Interviewer: The target is a lipocalin-like domain-containing protein from a Marinimicrobia bacterium.
Target sequence: MKLFTILFTLMMMSCTISNESVINGAWQYVSGNYKSDDSTTNITSDDVKSIKIYSNNHYSLITQFVSSDNFFAHSGLFNLDGESYTESFKIHKNTEKIGKSETFRYELNNNQLIISNDYMREVWEKIEE
Starting binder sequence: DDDDDDDDDRKRRRAERRVIGIARAFSNGEKITSKVIDEAVKEVAEAFGMTKNQALFYIRLHLR

Co-folded model of the target and the binder:
């Protein structure tokens, strides 16, 4: 009984929530900052409505431009490795991207996902009930 | 009414082709000048009823 209690406690203490588990679900776009040459563009939920869904090792993204009937979409595989976040494109509005991938840095907690590289930073929020 | 719809469709298809052409050139390592981007922004904004900010973002999404 004492040995089983210790083993059970250790097993419960070693049960941690992984980033792969935390990222699963639906996320809404909050904002983004995008740099090029000598300009910076700030995008918010006033400009676009975007939902990104993660399930297992797959993701799907749909973006609608506010006050426009245009969409942008892509989906495929994703991978988290250390501080690296990679999207591998299976379906993409730009067909030249199919079969390619992009890698970003990421920060993740229960409510916020931040994806970035040297030229952009995006903030996503978890969609709750 | 029908002629207006065909013109709108033609504008949208032309804008999309221009954006895809830019994305292809970028993927091939070609330099994309600010003039080329600015002209594409104007065309996308007009064709899709977007602000310039939205049109620029639309184009950037194709390069990502």
Every structure and every outcome discussed here is computed, not measured: a structure prediction model scores the interface, and its score stands in for binding. The first variant carries two mutations in the binder's helix 1, E16G and R24Y. How does it compare with the starting design?

Designer: Its predicted binding is weaker, so the starting design stays the current lead. In that lead, the binder's E16 forms a salt bridge with the target's K93, and its R24 forms one with the target's E96. G16 has no side chain to reach K93, while Y24 still lies against E96 but carries no charge to pair with it. The binder's H62 also loses its packing on K93. Losing two charge pairs probably hurts, though the variant can't say which mutation matters more.

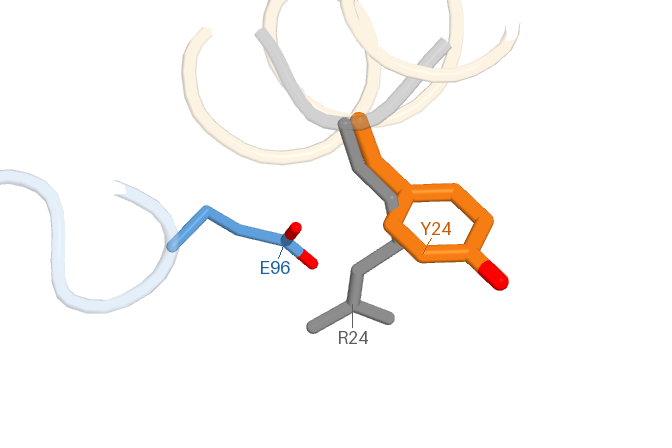
Close-up of R24Y in the binder's helix 1 beside the target's E96, with the old side chain gray, the new one orange and the target blue. Here and below, any dashes link polar atoms that lie close in one sampled model; the text counts only contacts that most of the models share.

Interviewer: Next, S27R near the end of helix 1 and F57Y in helix 3, both made on the starting design. What happens?

Designer: The score puts this one below the current lead, which doesn't change. R27 gains a salt bridge with the target's E96, where S27 had no real contact. F57 sits in a greasy patch formed by the target's Y34, I43, V48 and F65, and Y57 keeps all four neighbors and adds Y29. On contacts alone, that looks like an improvement. One possible cost is the tyrosine's polar hydroxyl in such nonpolar surroundings, but the two mutations came together, so that remains a suspicion.

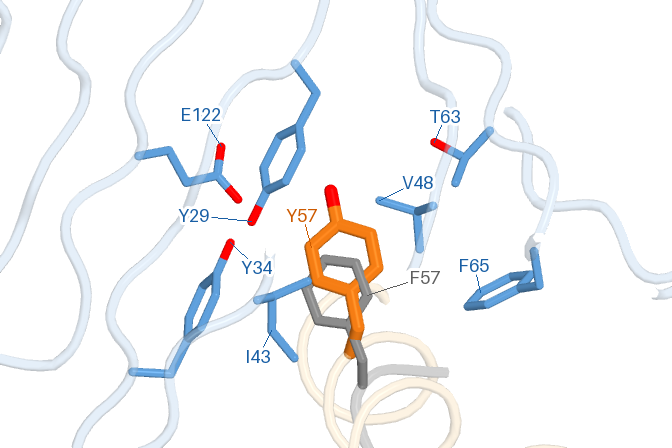
Close-up of F57Y in the binder's helix 3, with the target's Y29, Y34, I43, V48, T63, F65 and E122.

Interviewer: The third variant returns to the first pair of positions with E16S and R24I. Does a different choice of side chains help?

Designer: No, there is a predicted loss here too, and the starting design remains the current lead. S16 no longer reaches the target's K93, and I24 makes no steady contact with the target at all. Neither serine nor isoleucine has a charge, so both salt bridges disappear, as they did with glycine and tyrosine. That fits the idea that at least one of these pairs is useful, without showing which.

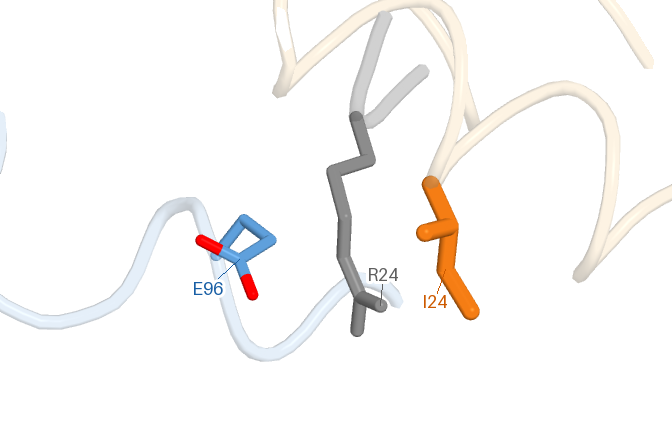
Close-up of R24I in the binder's helix 1, with the target's E96.

Interviewer: Now F48Y in helix 2 together with Y58E in helix 3. Where does that land?

Designer: Below the current lead: the modelled interaction gets weaker. Y48 behaves much like F48, lying on the target's N70 while its backbone hydrogen-bonds to S68. E58 keeps Y58's packing on the target's F65 and F72, and adds a hydrogen bond to N70 and a salt bridge with K93. Elsewhere, however, the binder's E16 loses its own salt bridge with K93, and N53 loses its hydrogen bond to the backbone of the target's N42. The new charge may simply compete with E16 for the same lysine, so little is gained overall.

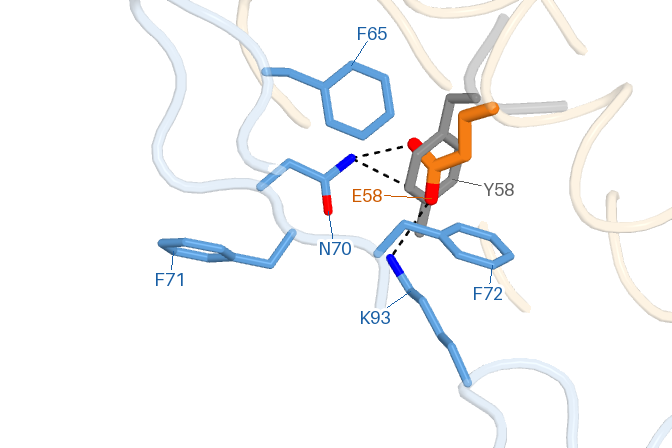
Close-up of Y58E in the binder's helix 3, with the target's F65, N70, F71, F72 and K93.

Interviewer: A single mutation this time, Q54F in helix 3. How does it do?

Designer: It brings a large predicted loss, and the current lead is unchanged. Q54's side chain hydrogen-bonds to the backbone of the target's D47 and V66, and also packs against D47 and F65. With F54, the model can't settle on a reliable placement, so there are no new contacts worth reading. Phenylalanine cannot make side-chain hydrogen bonds, which is a likely part of the problem.

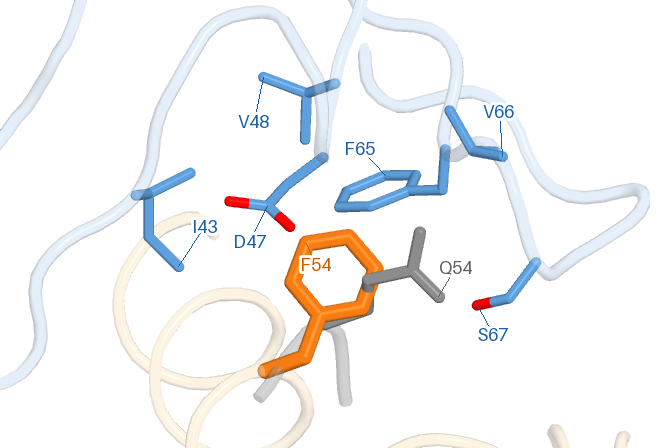
Close-up of Q54F in the binder's helix 3, with the target's I43, D47, V48, F65, V66 and S67.

Interviewer: Back to position 58 with Y58S, on its own. Does the binder miss the tyrosine?

Designer: Hardly: the score is level with the current lead, so the mutation isn't kept. Y58 lies across the target's F65 and F72, whereas the smaller S58 touches only F65. The binder's R12 also loses a salt bridge with the target's D69, while S34 gains a hydrogen bond to D38. The aromatic ring at 58 therefore seems helpful at most, not essential.

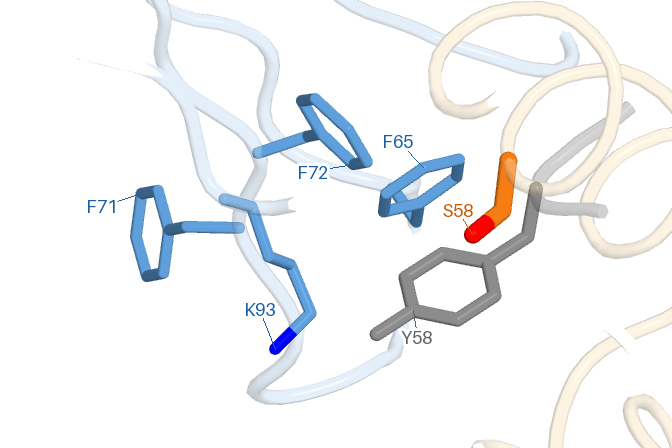
Close-up of Y58S in the binder's helix 3, with the target's F65, F71, F72 and K93.

Interviewer: Then L56F, also in helix 3 and also alone. What does the larger ring do?

Designer: It earns a predicted gain and becomes the current lead, so F56 is carried forward. L56 packs only on the target's T41, while F56 covers both T41 and Y34. Next to it, the binder's F57 picks up the target's Y29, and N53 now packs on I43. The salt bridge from the binder's R12 to D69 is lost, evidently at no net cost. The simplest reading is that a larger, aromatic side chain covers more of the target's surface here.

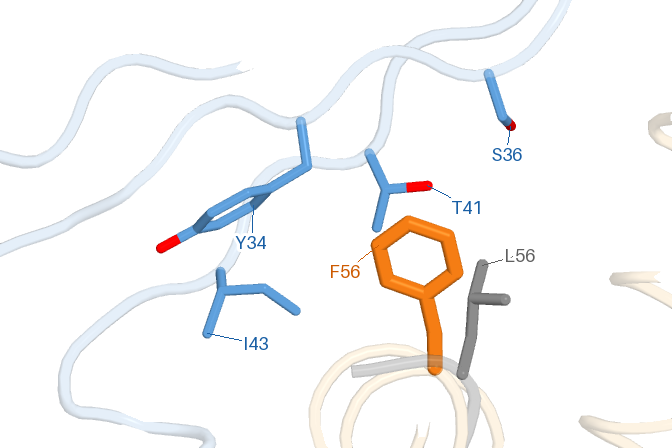
Close-up of L56F in the binder's helix 3, with the target's Y34, S36, T41 and I43.

Interviewer: On that new lead, M50E changes the loop before helix 3. Is a charge welcome there?

Designer: Apparently not; the variant is inferior by the score, and the lead with F56 stands. M50 packs on the target's F65 and N70. E50 still touches both, adds S68, and hydrogen-bonds to S68 and N70, so by count it has more contacts than before. The likely drawback is a charged group placed against F65, where methionine offered a nonpolar one.

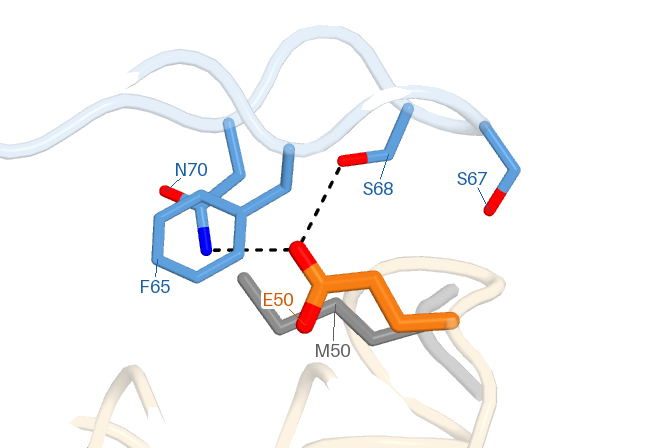
Close-up of M50E in the binder's loop before helix 3, with the target's F65, S67, S68 and N70.

Interviewer: What about K31Y, in the loop after helix 1?

Designer: Predicted binding barely moves, so the current lead keeps K31. That lysine forms a salt bridge with the target's D37. Y31 replaces it with a hydrogen bond to D37 and some packing against it. One polar contact seems to stand in for the other.

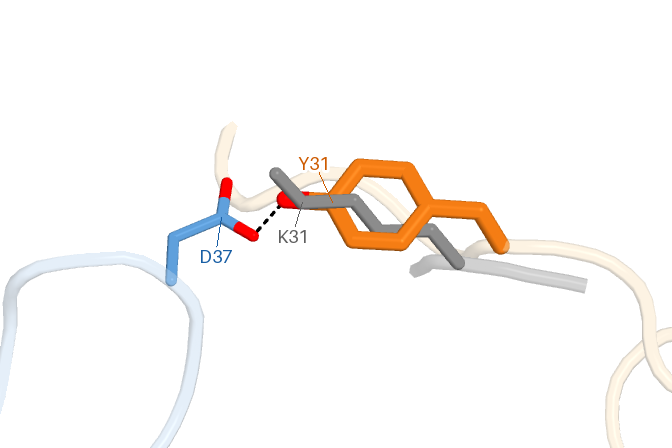
Close-up of K31Y in the binder's loop after helix 1, with the target's D37.

Interviewer: The next variant pairs R12L in helix 1 with R60K in helix 3. Any effect?

Designer: None to speak of: it ties with the current lead and is not carried forward. In this lead R12 only grazes the target's N70, and L12 has no steady contact, so little is at stake there. R60 packs on the target's Y34 and hydrogen-bonds to the backbone of K35 and Y119. K60 stays on Y34 but swaps those hydrogen bonds for a salt bridge with E122, while the binder's R64 loses its salt bridge with E87. The polar gains and losses may roughly cancel.

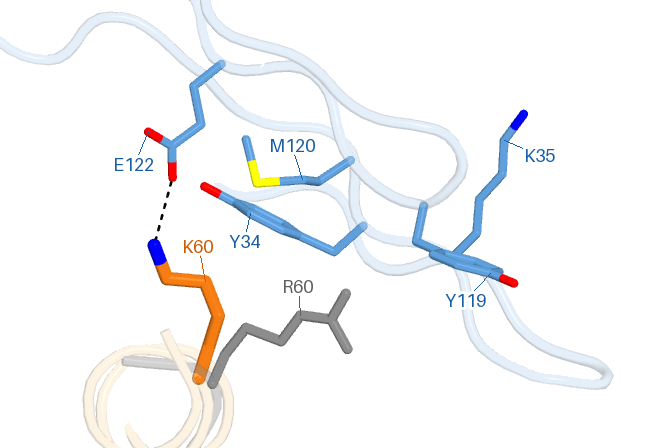
Close-up of R60K in the binder's helix 3, with the target's Y34, K35, Y119, M120 and E122.

Interviewer: And I20H, in the middle of helix 1?

Designer: Again the prediction shows no real difference, and I20 stays in the current lead. Both I20 and H20 pack on the target's N94. The binder's K31 loses its salt bridge with D37 along the way. With the main contact at 20 preserved, a flat result is unsurprising.

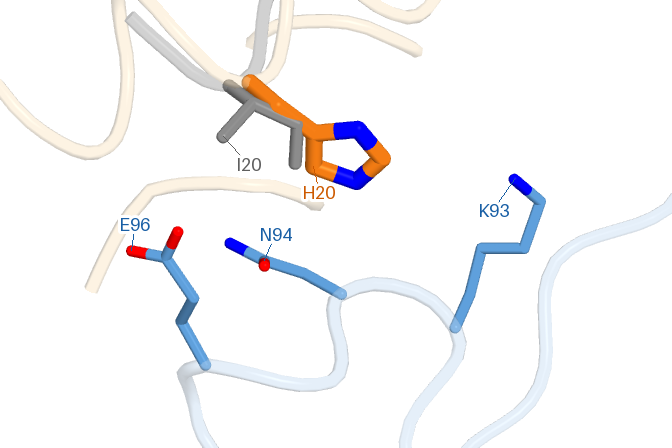
Close-up of I20H in the binder's helix 1, with the target's K93, N94 and E96.

Interviewer: E16G returns, now alongside I32R in the loop after helix 1. Does it fare differently in this company?

Designer: It comes out even with the current lead, which is kept as it is. G16 gives up the salt bridge with the target's K93, as before. I32 scarcely meets the target, but R32 packs on S36 and Y119, and its backbone hydrogen-bonds with that of D37. Either the salt bridge at 16 matters little, or the new contacts at 32 make up for it; this pair can't separate the two.

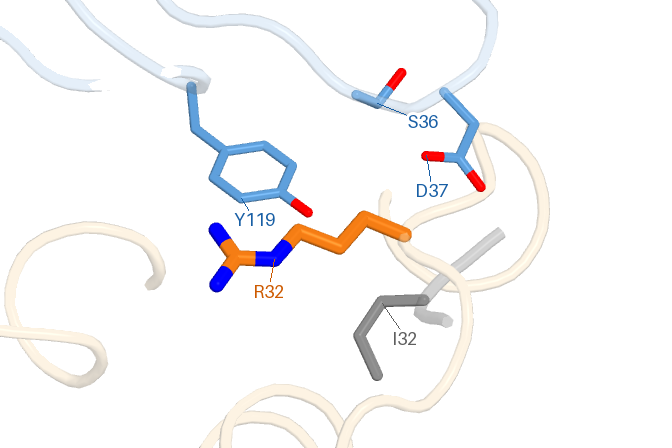
Close-up of I32R in the binder's loop after helix 1, with the target's S36, D37 and Y119.

Interviewer: Now L61W in helix 3. Is there room for a tryptophan?

Designer: The score suggests not, with a large predicted loss, so the current lead retains L61. The binder's leucine packs on the target's F72. W61 keeps that contact and also reaches the target's own L61, so the contact list doesn't explain the drop. Tryptophan is much bulkier than leucine, and a poor fit is a reasonable guess.

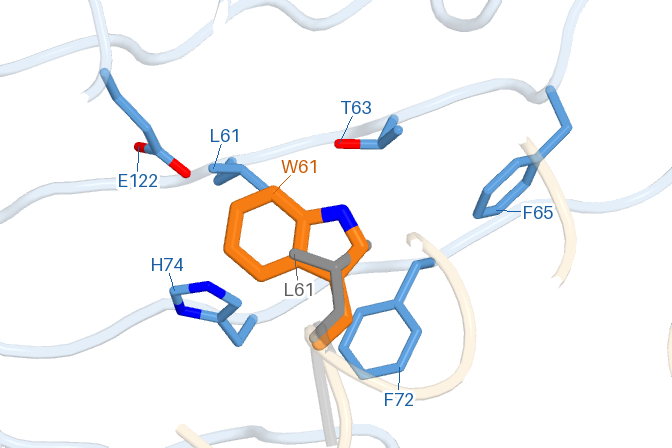
Close-up of L61W in the binder's helix 3, with the target's L61, T63, F65, F72, H74 and E122.

Interviewer: Next come I20A in helix 1 and Q54L in helix 3. How does that pair score?

Designer: Much worse than the current lead, which holds. A20 is too small to keep I20's packing on the target's N94. L54 still lies on F65, but it loses the packing on D47 and both of Q54's hydrogen bonds to the target's backbone. Leucine, like phenylalanine, can't make those bonds, so position 54 is the leading suspect, although I20A may contribute.

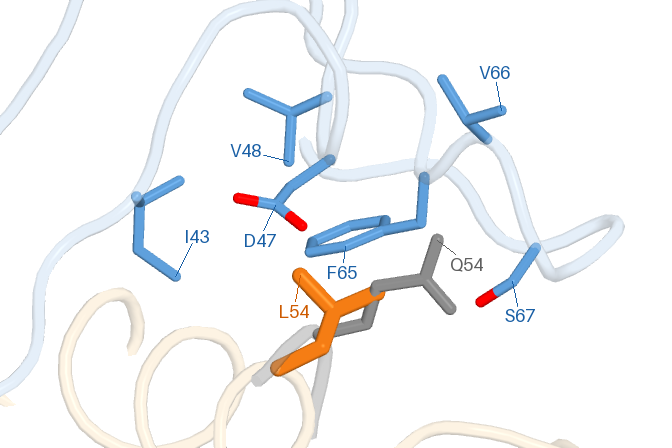
Close-up of Q54L in the binder's helix 3, with the target's I43, D47, V48, F65, V66 and S67.

Interviewer: T33A and S34V sit side by side where helix 2 begins. Do they matter?

Designer: Not visibly, since predicted binding is about equal and the current lead doesn't change. T33 and S34 only brush the target around S36, D37 and S39. A33 has no steady contact, and V34 just grazes D38. Little contact is lost because there was little to lose.

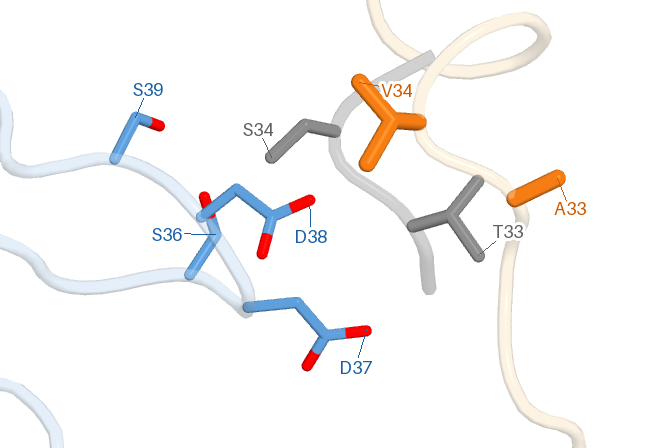
Close-up of T33A and S34V at the start of the binder's helix 2, with the target's S36, D37, D38 and S39.

Interviewer: Then E16N in helix 1 with R60M in helix 3. Both give up a charge. What follows?

Designer: The modelled interaction gets stronger, and this variant is the new current lead, carrying E16N and R60M along with L56F. N16 drops the salt bridge with the target's K93. M60 stays packed on Y34 but gives up R60's hydrogen bonds to the backbone of K35 and Y119. Nearby, the binder's Y58 gains packing on K93, and L61 on T63. Methionine is nonpolar and may suit Y34 well, but the credit belongs to the pair, as neither mutation is tested alone.

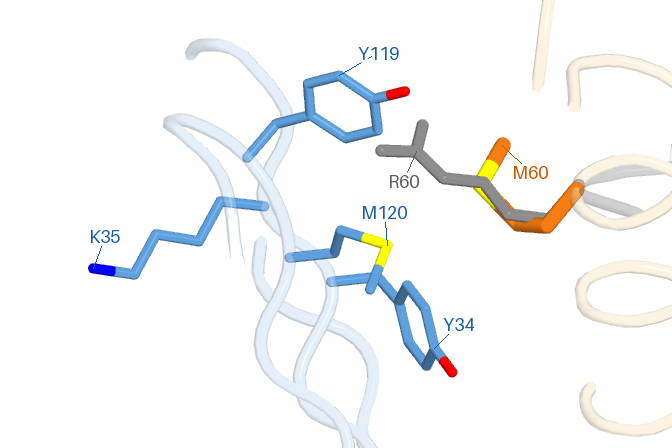
Close-up of R60M in the binder's helix 3, with the target's Y34, K35, Y119 and M120.

Interviewer: On this lead, G21D in helix 1 is combined with a second try of K31Y. Does the tyrosine do more now?

Designer: No, the result is a draw, and the current lead keeps G21 and K31. Neither G21 nor D21 has a steady contact with the target. K31 only skims D37 in this model, and Y31 hydrogen-bonds to it. As before, a polar contact with D37 at this spot seems to add little.

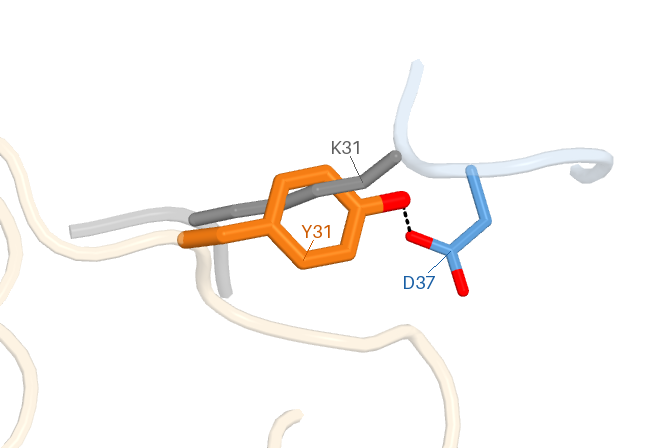
Close-up of K31Y in the binder's loop after helix 1, with the target's D37.

Interviewer: So which design ends up on top?

Designer: The one with L56F, E16N and R60M, which has stronger predicted binding than the starting design.
Final binder sequence: DDDDDDDDDRKRRRANRRVIGIARAFSNGEKITSKVIDEAVKEVAEAFGMTKNQAFFYIMLHLR

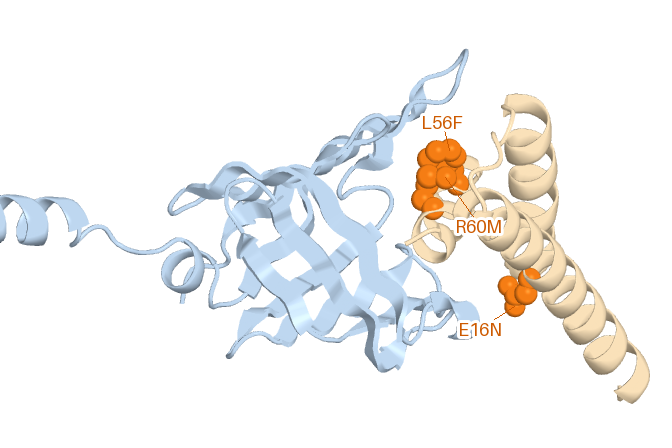
The whole final complex, with the target pale blue, the binder pale orange, and the side chains that differ from the start shown as orange spheres.

Interviewer: What does this target want from a binder, then?

Designer: The predictions favor a helix 3 that lays nonpolar side chains on the target's strands. F57 is at the center, among the target's Y29, Y34, I43, V48, T63 and F65. Phenylalanine is the safe choice there, since the one variant with tyrosine scores lower, though S27R came with it. At 56, an aromatic ring that reaches Y34 and T41 is the clearest single gain. At 60, methionine against Y34 belongs to the best design, while lysine, tested with R12L, merely holds level. Position 61 favors leucine over tryptophan, and position 50 a nonpolar methionine over glutamate.

Interviewer: And where do polar groups belong?

Designer: At 54, above all. Glutamine hydrogen-bonds to the backbone of the target's D47 and V66, and both nonpolar replacements bring large predicted losses, one of them alongside I20A. R24 is worth keeping for its salt bridge with the target's E96: both variants without it score lower, though each also changes E16. E16 itself looks dispensable, because it can be replaced without a predicted loss when R24 stays. Position 58 tolerates serine, while glutamate there, paired with F48Y, scores lower. Changes at 20, 31 and 33–34 mostly leave the score flat, with I20A unresolved.

Interviewer: What should a designer avoid?

Designer: Going by these predictions, three things: giving up the hydrogen bonds at 54, putting a charge against F65 at position 50, and forcing extra bulk in at 61. A longer contact list is not enough either, as M50E and L61W both gain contacts and still have weaker predicted binding.